Side-chain replacements in a nanobody against a DUF1840 protein

The target was a DUF1840 domain-containing protein from Thiomicrospira, possibly one domain of it. The site spanned several strands, neighboring loops and a helical edge, mixing nonpolar and charged side chains.

Target sequence: MIRFKTKNHADVVMHDGIAQTLIKKMGASGTIPSALDHGMLVEAIEKLSKAAQQPSAQATPQQEAVNLSQRAQPLLELLEAARDNNESVMWQKTNSF

Starting nanobody (VHH): EVQLVESGGGLVQAGGSLRLFCAASGFTSDDFFTAWLRQAPGKRREWVALITSDGRISYADSVKDRFTISRDNAKNTVSLQMNSLKPEDTAIYFCARFEFDGTTLWGQGTQVTVSS

Residues were numbered sequentially along each chain, not by an antibody scheme. All structures and binding changes were computed, reflecting a model's assessment of each interface and no measurement. Each mutant was made from, and compared with, the best design so far, called the template.

1. Phe33Leu altered a CDR1 residue that packed against target Pro33, Ser34, Met90, Trp91 and Gln92. The mutant was a poorer predicted binder. The model could not place it reliably on the target. Leucine kept the hydrophobic character but was probably too small to cover the patch spanned by the flat ring.

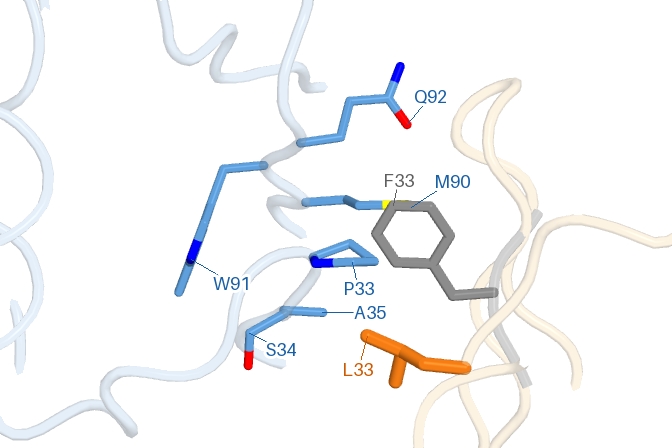
Phe33Leu (old side chain gray, new orange) with target Pro33, Ser34, Met90, Trp91 and Gln92 (blue). These views use one predicted model apiece and draw its polar contacts as dashes; the text counts only contacts that most of the models share.

2. Phe32Trp/Thr52Ile changed a CDR1 ring that grazed target Met90 and a CDR2 threonine resting on target Pro33. Together they were predicted to weaken binding, and no dependable pose emerged. Both added bulk, so crowding was plausible, but neither could be singled out.

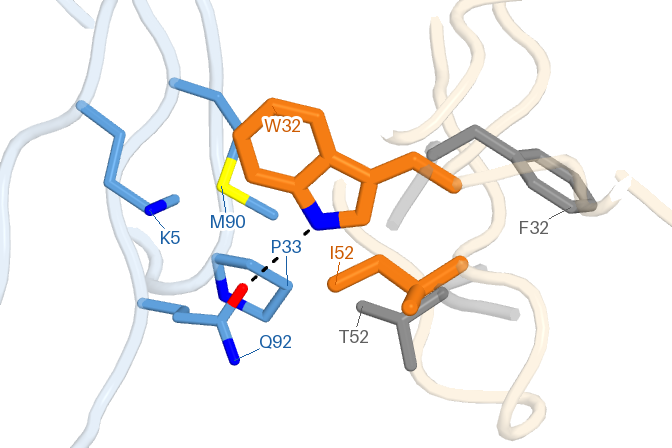
Phe32Trp/Thr52Ile with target Lys5, Pro33, Met90 and Gln92.

3. Tyr59Ala removed a CDR2 ring that had only marginal contact with target Thr31. By the model, this mutant was more likely to bind, and it became the template. Ala59 remained peripheral, but other contacts shifted. Binder Trp47 moved from target Thr31 to Ala35, and binder Trp106 gained a hydrogen bond to target Asp37, although binder Arg44 and Phe98 lost some packing. Removing the ring may have let the framework settle differently against the target.

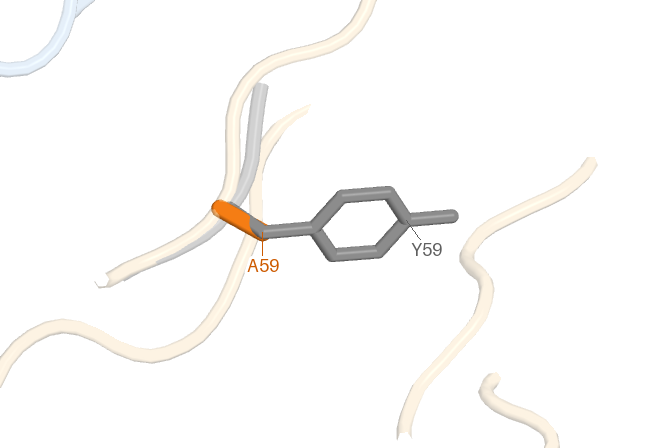
Tyr59Ala, with no target residue close enough to be drawn.

4. Thr104Lys replaced a CDR3 residue that packed on target Asp37 and hydrogen-bonded to it. The change was predicted to be severely damaging, leaving the binding orientation uncertain. Although lysine complements aspartate in charge, its long chain probably could not reproduce the close fit of threonine's hydroxyl.

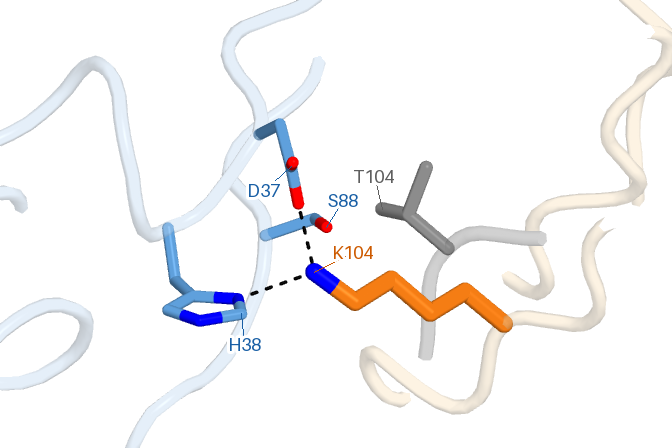
Thr104Lys with target Asp37, His38 and Ser88.

5. Ile57Asp put an acid at a CDR2 position that brushed target Ile32 and Pro33. It was predicted to improve binding and was carried forward. Asp57 touched those residues just as lightly, while binder Trp47 gained packing on target Met40. The benefit was presumably indirect, since the aspartate found no partner of its own.

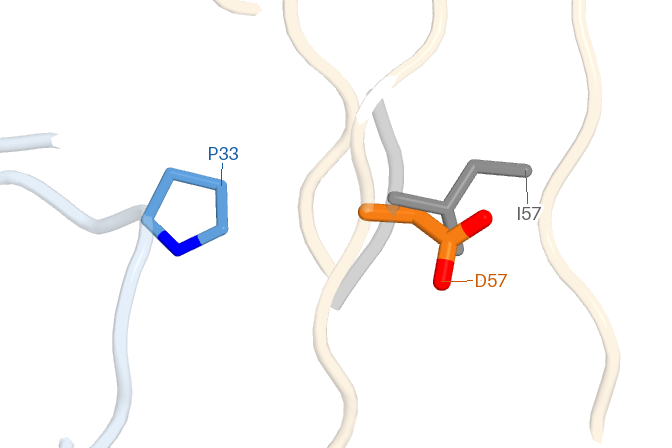
Ile57Asp with target Pro33.

6. Phe32Tyr/Asp101Arg involved two fringe residues, one in CDR1 grazing target Met90 and one in CDR3 grazing target Lys7. The model judged the mutant much less likely to bind. Tyr32 had no consistent contact, and Arg101 stayed near target Lys7. Binder Asp31 gained a salt bridge to target Lys5, but binder Trp47 lost target Ala35 and Met40, and binder Phe33 lost target Ser34. Turning an acid into a base beside a lysine may have been unfavorable, though the tyrosine could also have contributed.

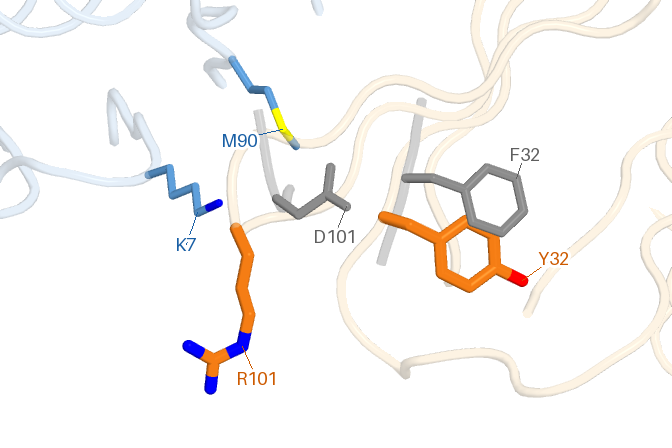
Phe32Tyr/Asp101Arg with target Lys7 and Met90.

7. Arg56Glu reversed the charge of a CDR2 residue that hydrogen-bonded to target Gln92 and the backbone of target Lys93. The replacement was predicted to be tolerated, with essentially no change, and the template was kept. Glu56 gave up both bonds and packed on target Pro33, while binder Phe33 lost that proline and binder Trp47 lost target Ser29. The arginine's hydrogen bonds therefore seemed dispensable.

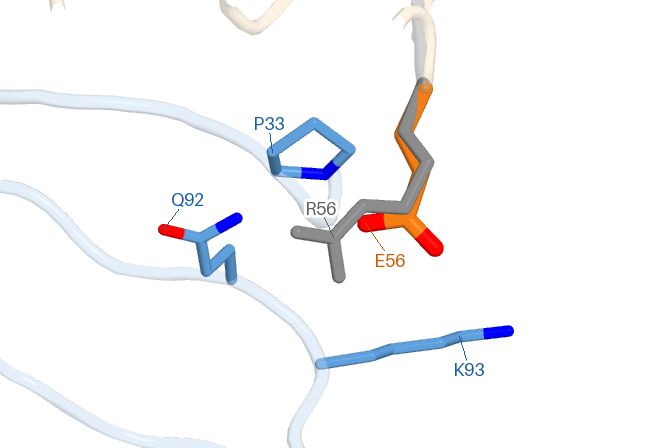
Arg56Glu with target Pro33, Gln92 and Lys93.

8. Ser58Tyr enlarged a CDR2 residue that hydrogen-bonded to target Thr31 and the backbone of target Pro33. Predicted binding was greatly weakened, and the model found no convincing arrangement. Serine sat close against this target loop, where a hydroxyl at the end of a large ring probably could not take over its role.

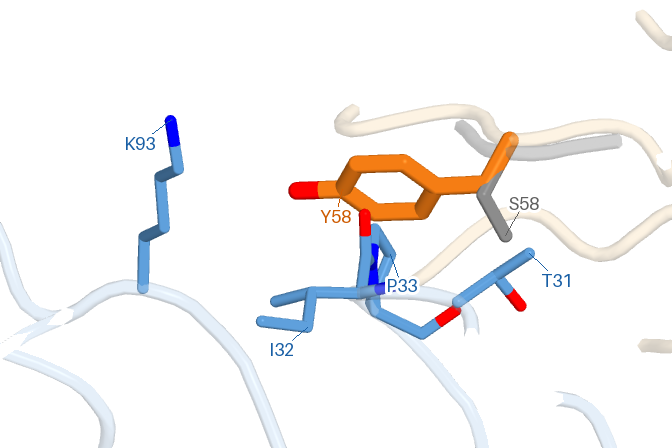
Ser58Tyr, laid onto the earlier design's pose, with target Thr31, Ile32, Pro33 and Lys93.

9. Arg56Glu/Glu99Met again removed the arginine bonded to target Gln92 and Lys93, and also changed a CDR3 glutamate lightly touching target Ser88 and Met90. This mutant was a better predicted binder and became the template. Glu56 packed on target Pro33, and Met99 remained marginal. Binder Phe98 gained target Leu36, while binder Phe33 lost target Pro33 and Ser34. Because Arg56Glu alone had been neutral, the gain pointed to Met99, at least alongside Glu56. An uncharged side chain may have helped CDR3 seat its neighboring phenylalanine.

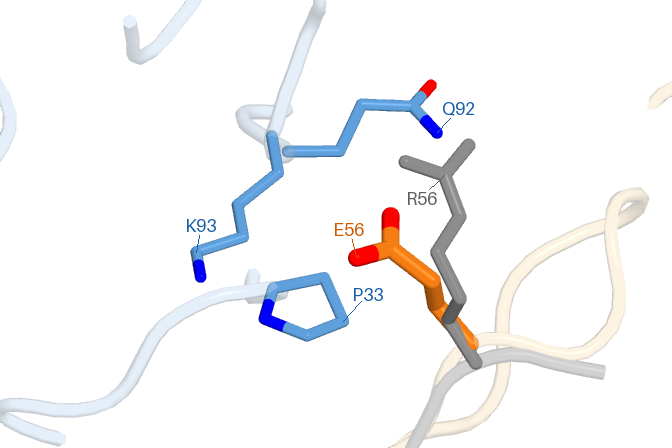
Arg56Glu with target Pro33, Gln92 and Lys93.

10. Phe33Tyr/Asp54Glu modified the CDR1 ring lying on target Met90, Trp91 and Gln92, and a CDR2 acid hydrogen-bonded to that glutamine. The pair was predicted to leave binding about unchanged and was not retained. Tyr33 lost contact with target Trp91 but added a hydrogen bond to target Gln92, and Glu54 kept the existing one. Both replacements preserved the basic chemistry, which probably explained the tolerance.

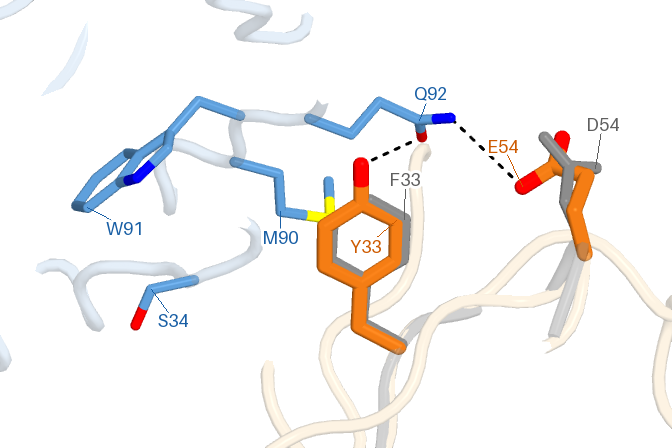
Phe33Tyr/Asp54Glu with target Ser34, Met90, Trp91 and Gln92.

11. Ala59Tyr restored the original CDR2 ring where alanine had only skimmed target Thr31. It was predicted to impair binding sharply. Tyr59 made no more contact than alanine, and packing was lost between binder Trp47 and target Ser29, binder Phe98 and target Leu36, and binder Trp106 and target Met40. As in mutant 3, bulk here appeared to affect how the rest of the nanobody sat.

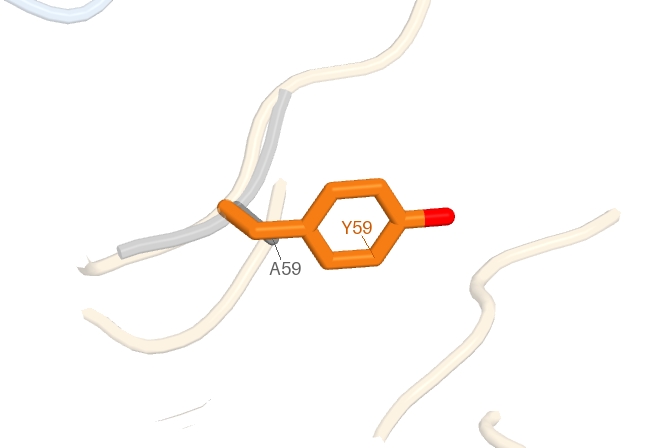
Ala59Tyr, with no target residue near enough to be drawn.

12. Glu56Leu made a CDR2 residue that packed on target Pro33 hydrophobic. The result was a far poorer predicted binder. Leu56 only brushed target Pro33 and Gln92, and binder Trp47 lost target Met40. Since arginine and glutamate had performed alike, this position seemed to suit a long, polar side chain of either charge better than a branched, nonpolar one.

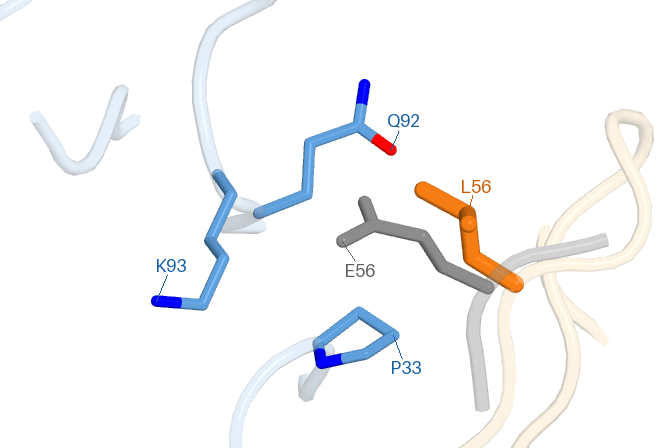
Glu56Leu with target Pro33, Gln92 and Lys93.

13. Glu56Tyr/Thr103Glu exchanged the same glutamate on target Pro33, along with a CDR3 threonine at the edge of target Ser88. By the model, binding became much less likely, and no reliable complex was obtained. A rigid ring at binder position 56 may have fitted badly, but the new CDR3 charge could equally have been responsible.

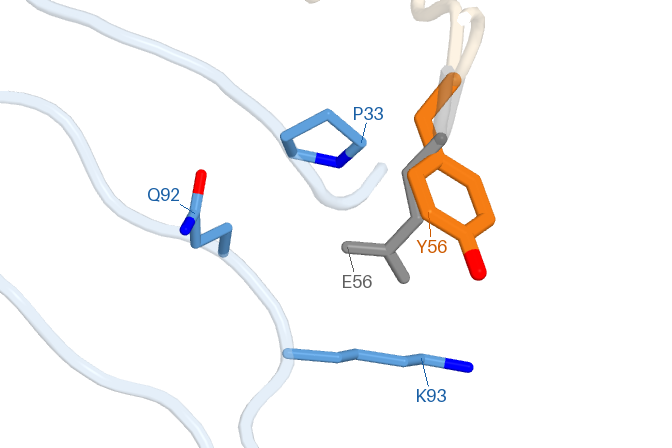
Glu56Tyr with target Pro33, Gln92 and Lys93.

14. Glu56Asp/Gly102Arg shortened the acid on target Pro33 and replaced a CDR3 glycine whose backbone hydrogen-bonded to target Ser88, including its main chain. The combination was predicted to be highly damaging. Asp56 still packed on the proline, but Arg102 held no steady contact. Binder Thr104 picked up a bond to target Ser88, while binder Trp47 and Phe98 lost packing. Glycine probably allowed the close backbone approach, making its loss the likelier cause, although it was not tested alone.

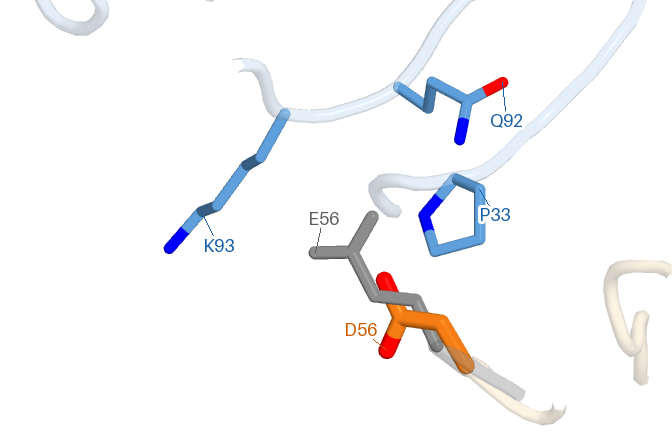
Glu56Asp with target Pro33, Gln92 and Lys93.

15. Phe33Tyr/Ser58Ala added a hydroxyl to the ring on target Met90, Trp91 and Gln92, and removed the one bonded to target Thr31 and the Pro33 backbone. This was predicted to weaken binding. Tyr33 kept the ring's packing and hydrogen-bonded to target Gln92, whereas Ala58 merely packed on target Thr31. Tyr33 had been tolerated in mutant 10, albeit with another partner, so suspicion fell on the missing serine hydroxyl.

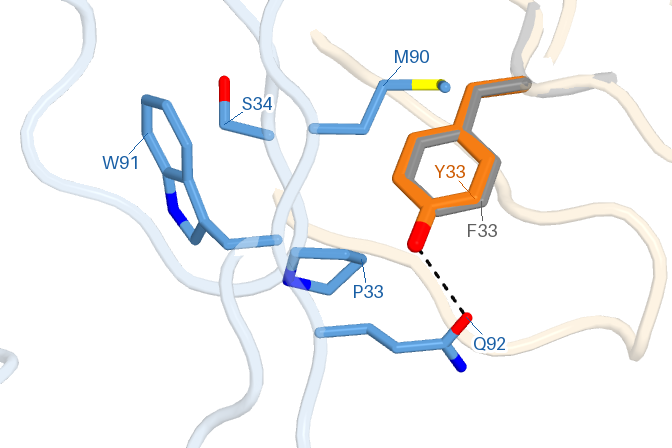
Phe33Tyr with target Pro33, Ser34, Met90, Trp91 and Gln92.

16. Leu50Arg introduced a charge at a CDR2 position packed against target Pro33 and Ser34. The model predicted a large impairment of binding and could not settle on a pose. This snug, uncharged spot probably offered neither room nor an acidic partner for arginine.

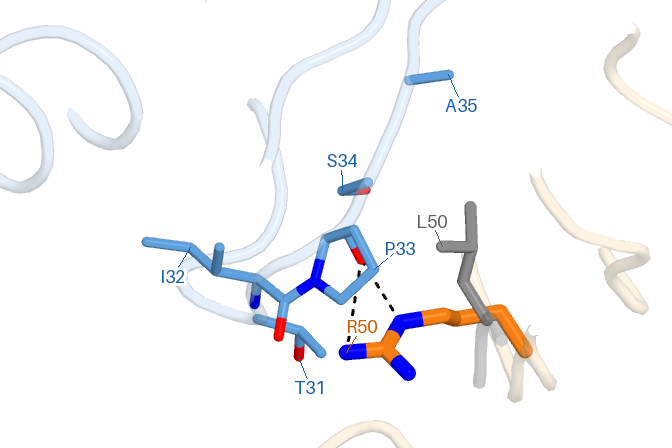
Leu50Arg with target Thr31, Ile32, Pro33, Ser34 and Ala35.

17. Thr34Ala/Ser53Asp changed a CDR1 and a CDR2 residue, neither in consistent contact with the target. The pair was predicted to be advantageous, and both entered the template. Ala34 stayed out of contact, Asp53 just reached target Gln92, and binder Glu56 lost its packing on target Pro33. These contacts did not explain the gain, and neither replacement could be credited separately.

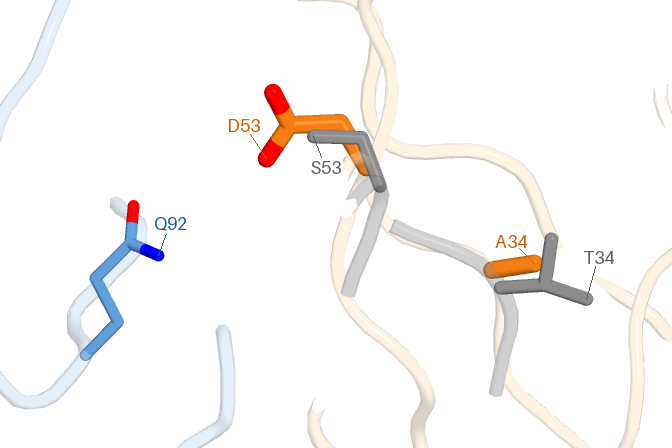
Thr34Ala/Ser53Asp with target Gln92.

18. Ser58Trp/Phe98Leu replaced the CDR2 serine bonded to the target Pro33 backbone and the CDR3 ring packed on target Ala35, Asp37 and Met90. The mutant was a much poorer predicted binder, with no trustworthy pose. Tryptophan probably crowded the loop, as tyrosine may have in mutant 8, and leucine offered less packing surface, but their effects could not be separated.

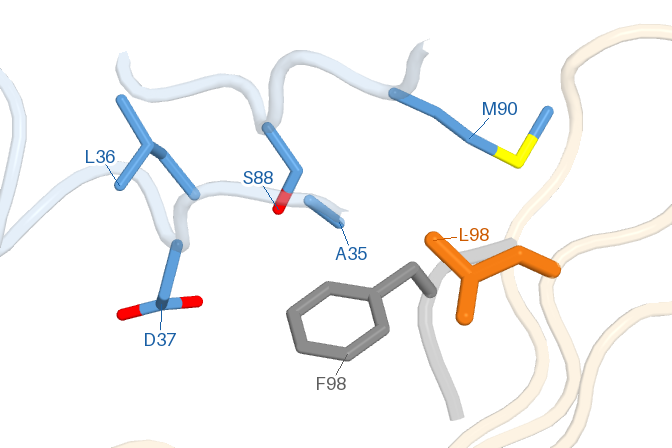
Phe98Leu with target Ala35, Leu36, Asp37, Ser88 and Met90.

The best design was mutant 17, which carried Thr34Ala, Ser53Asp, Arg56Glu, Ile57Asp, Tyr59Ala and Glu99Met. It was predicted to bind far better than the starting nanobody, and its interface was modelled with confidence.

Final sequence: EVQLVESGGGLVQAGGSLRLFCAASGFTSDDFFAAWLRQAPGKRREWVALITDDGEDSAADSVKDRFTISRDNAKNTVSLQMNSLKPEDTAIYFCARFMFDGTTLWGQGTQVTVSS

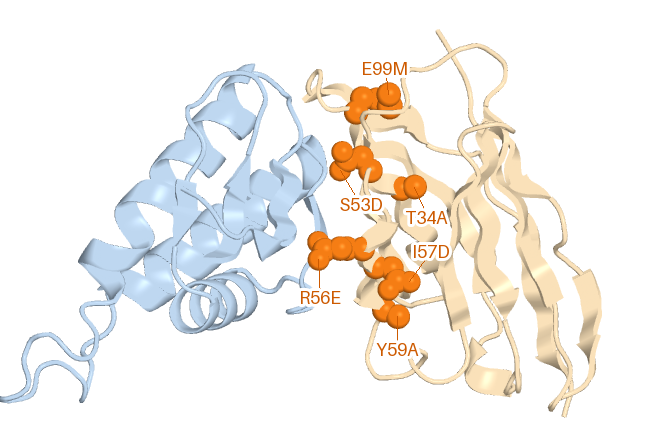
The final complex, with the target pale blue, the binder pale orange and side chains differing from the start as orange spheres.

The predictions favored keeping the central contacts and adjusting their surroundings. On the binder, this meant an aromatic ring at 33 against target Met90 and Gln92, and a compact nonpolar residue such as Leu50 against target Pro33 and Ser34. Small hydroxyl side chains suited two polar anchors, binder Ser58 at the target Pro33 backbone and binder Thr104 at target Asp37. Binder Gly102 and Phe98, changed only in pairs, also seemed worth keeping, for backbone bonding to target Ser88 and packing on target Ala35, Asp37 and Met90, respectively. The untested framework residues Trp47 and Trp106 covered target Met40, with Arg44 forming a salt bridge to target Glu43.

At the binder's margins, the predictions favored alanine at 59, aspartate at 57, methionine at 99, a long polar residue at 56, and Ala34 together with Asp53. They argued against leucine at 33 or 56, large rings at 58 or 59, and long basic side chains in the close-fitting positions 50 and 104, even where an opposite charge lay nearby.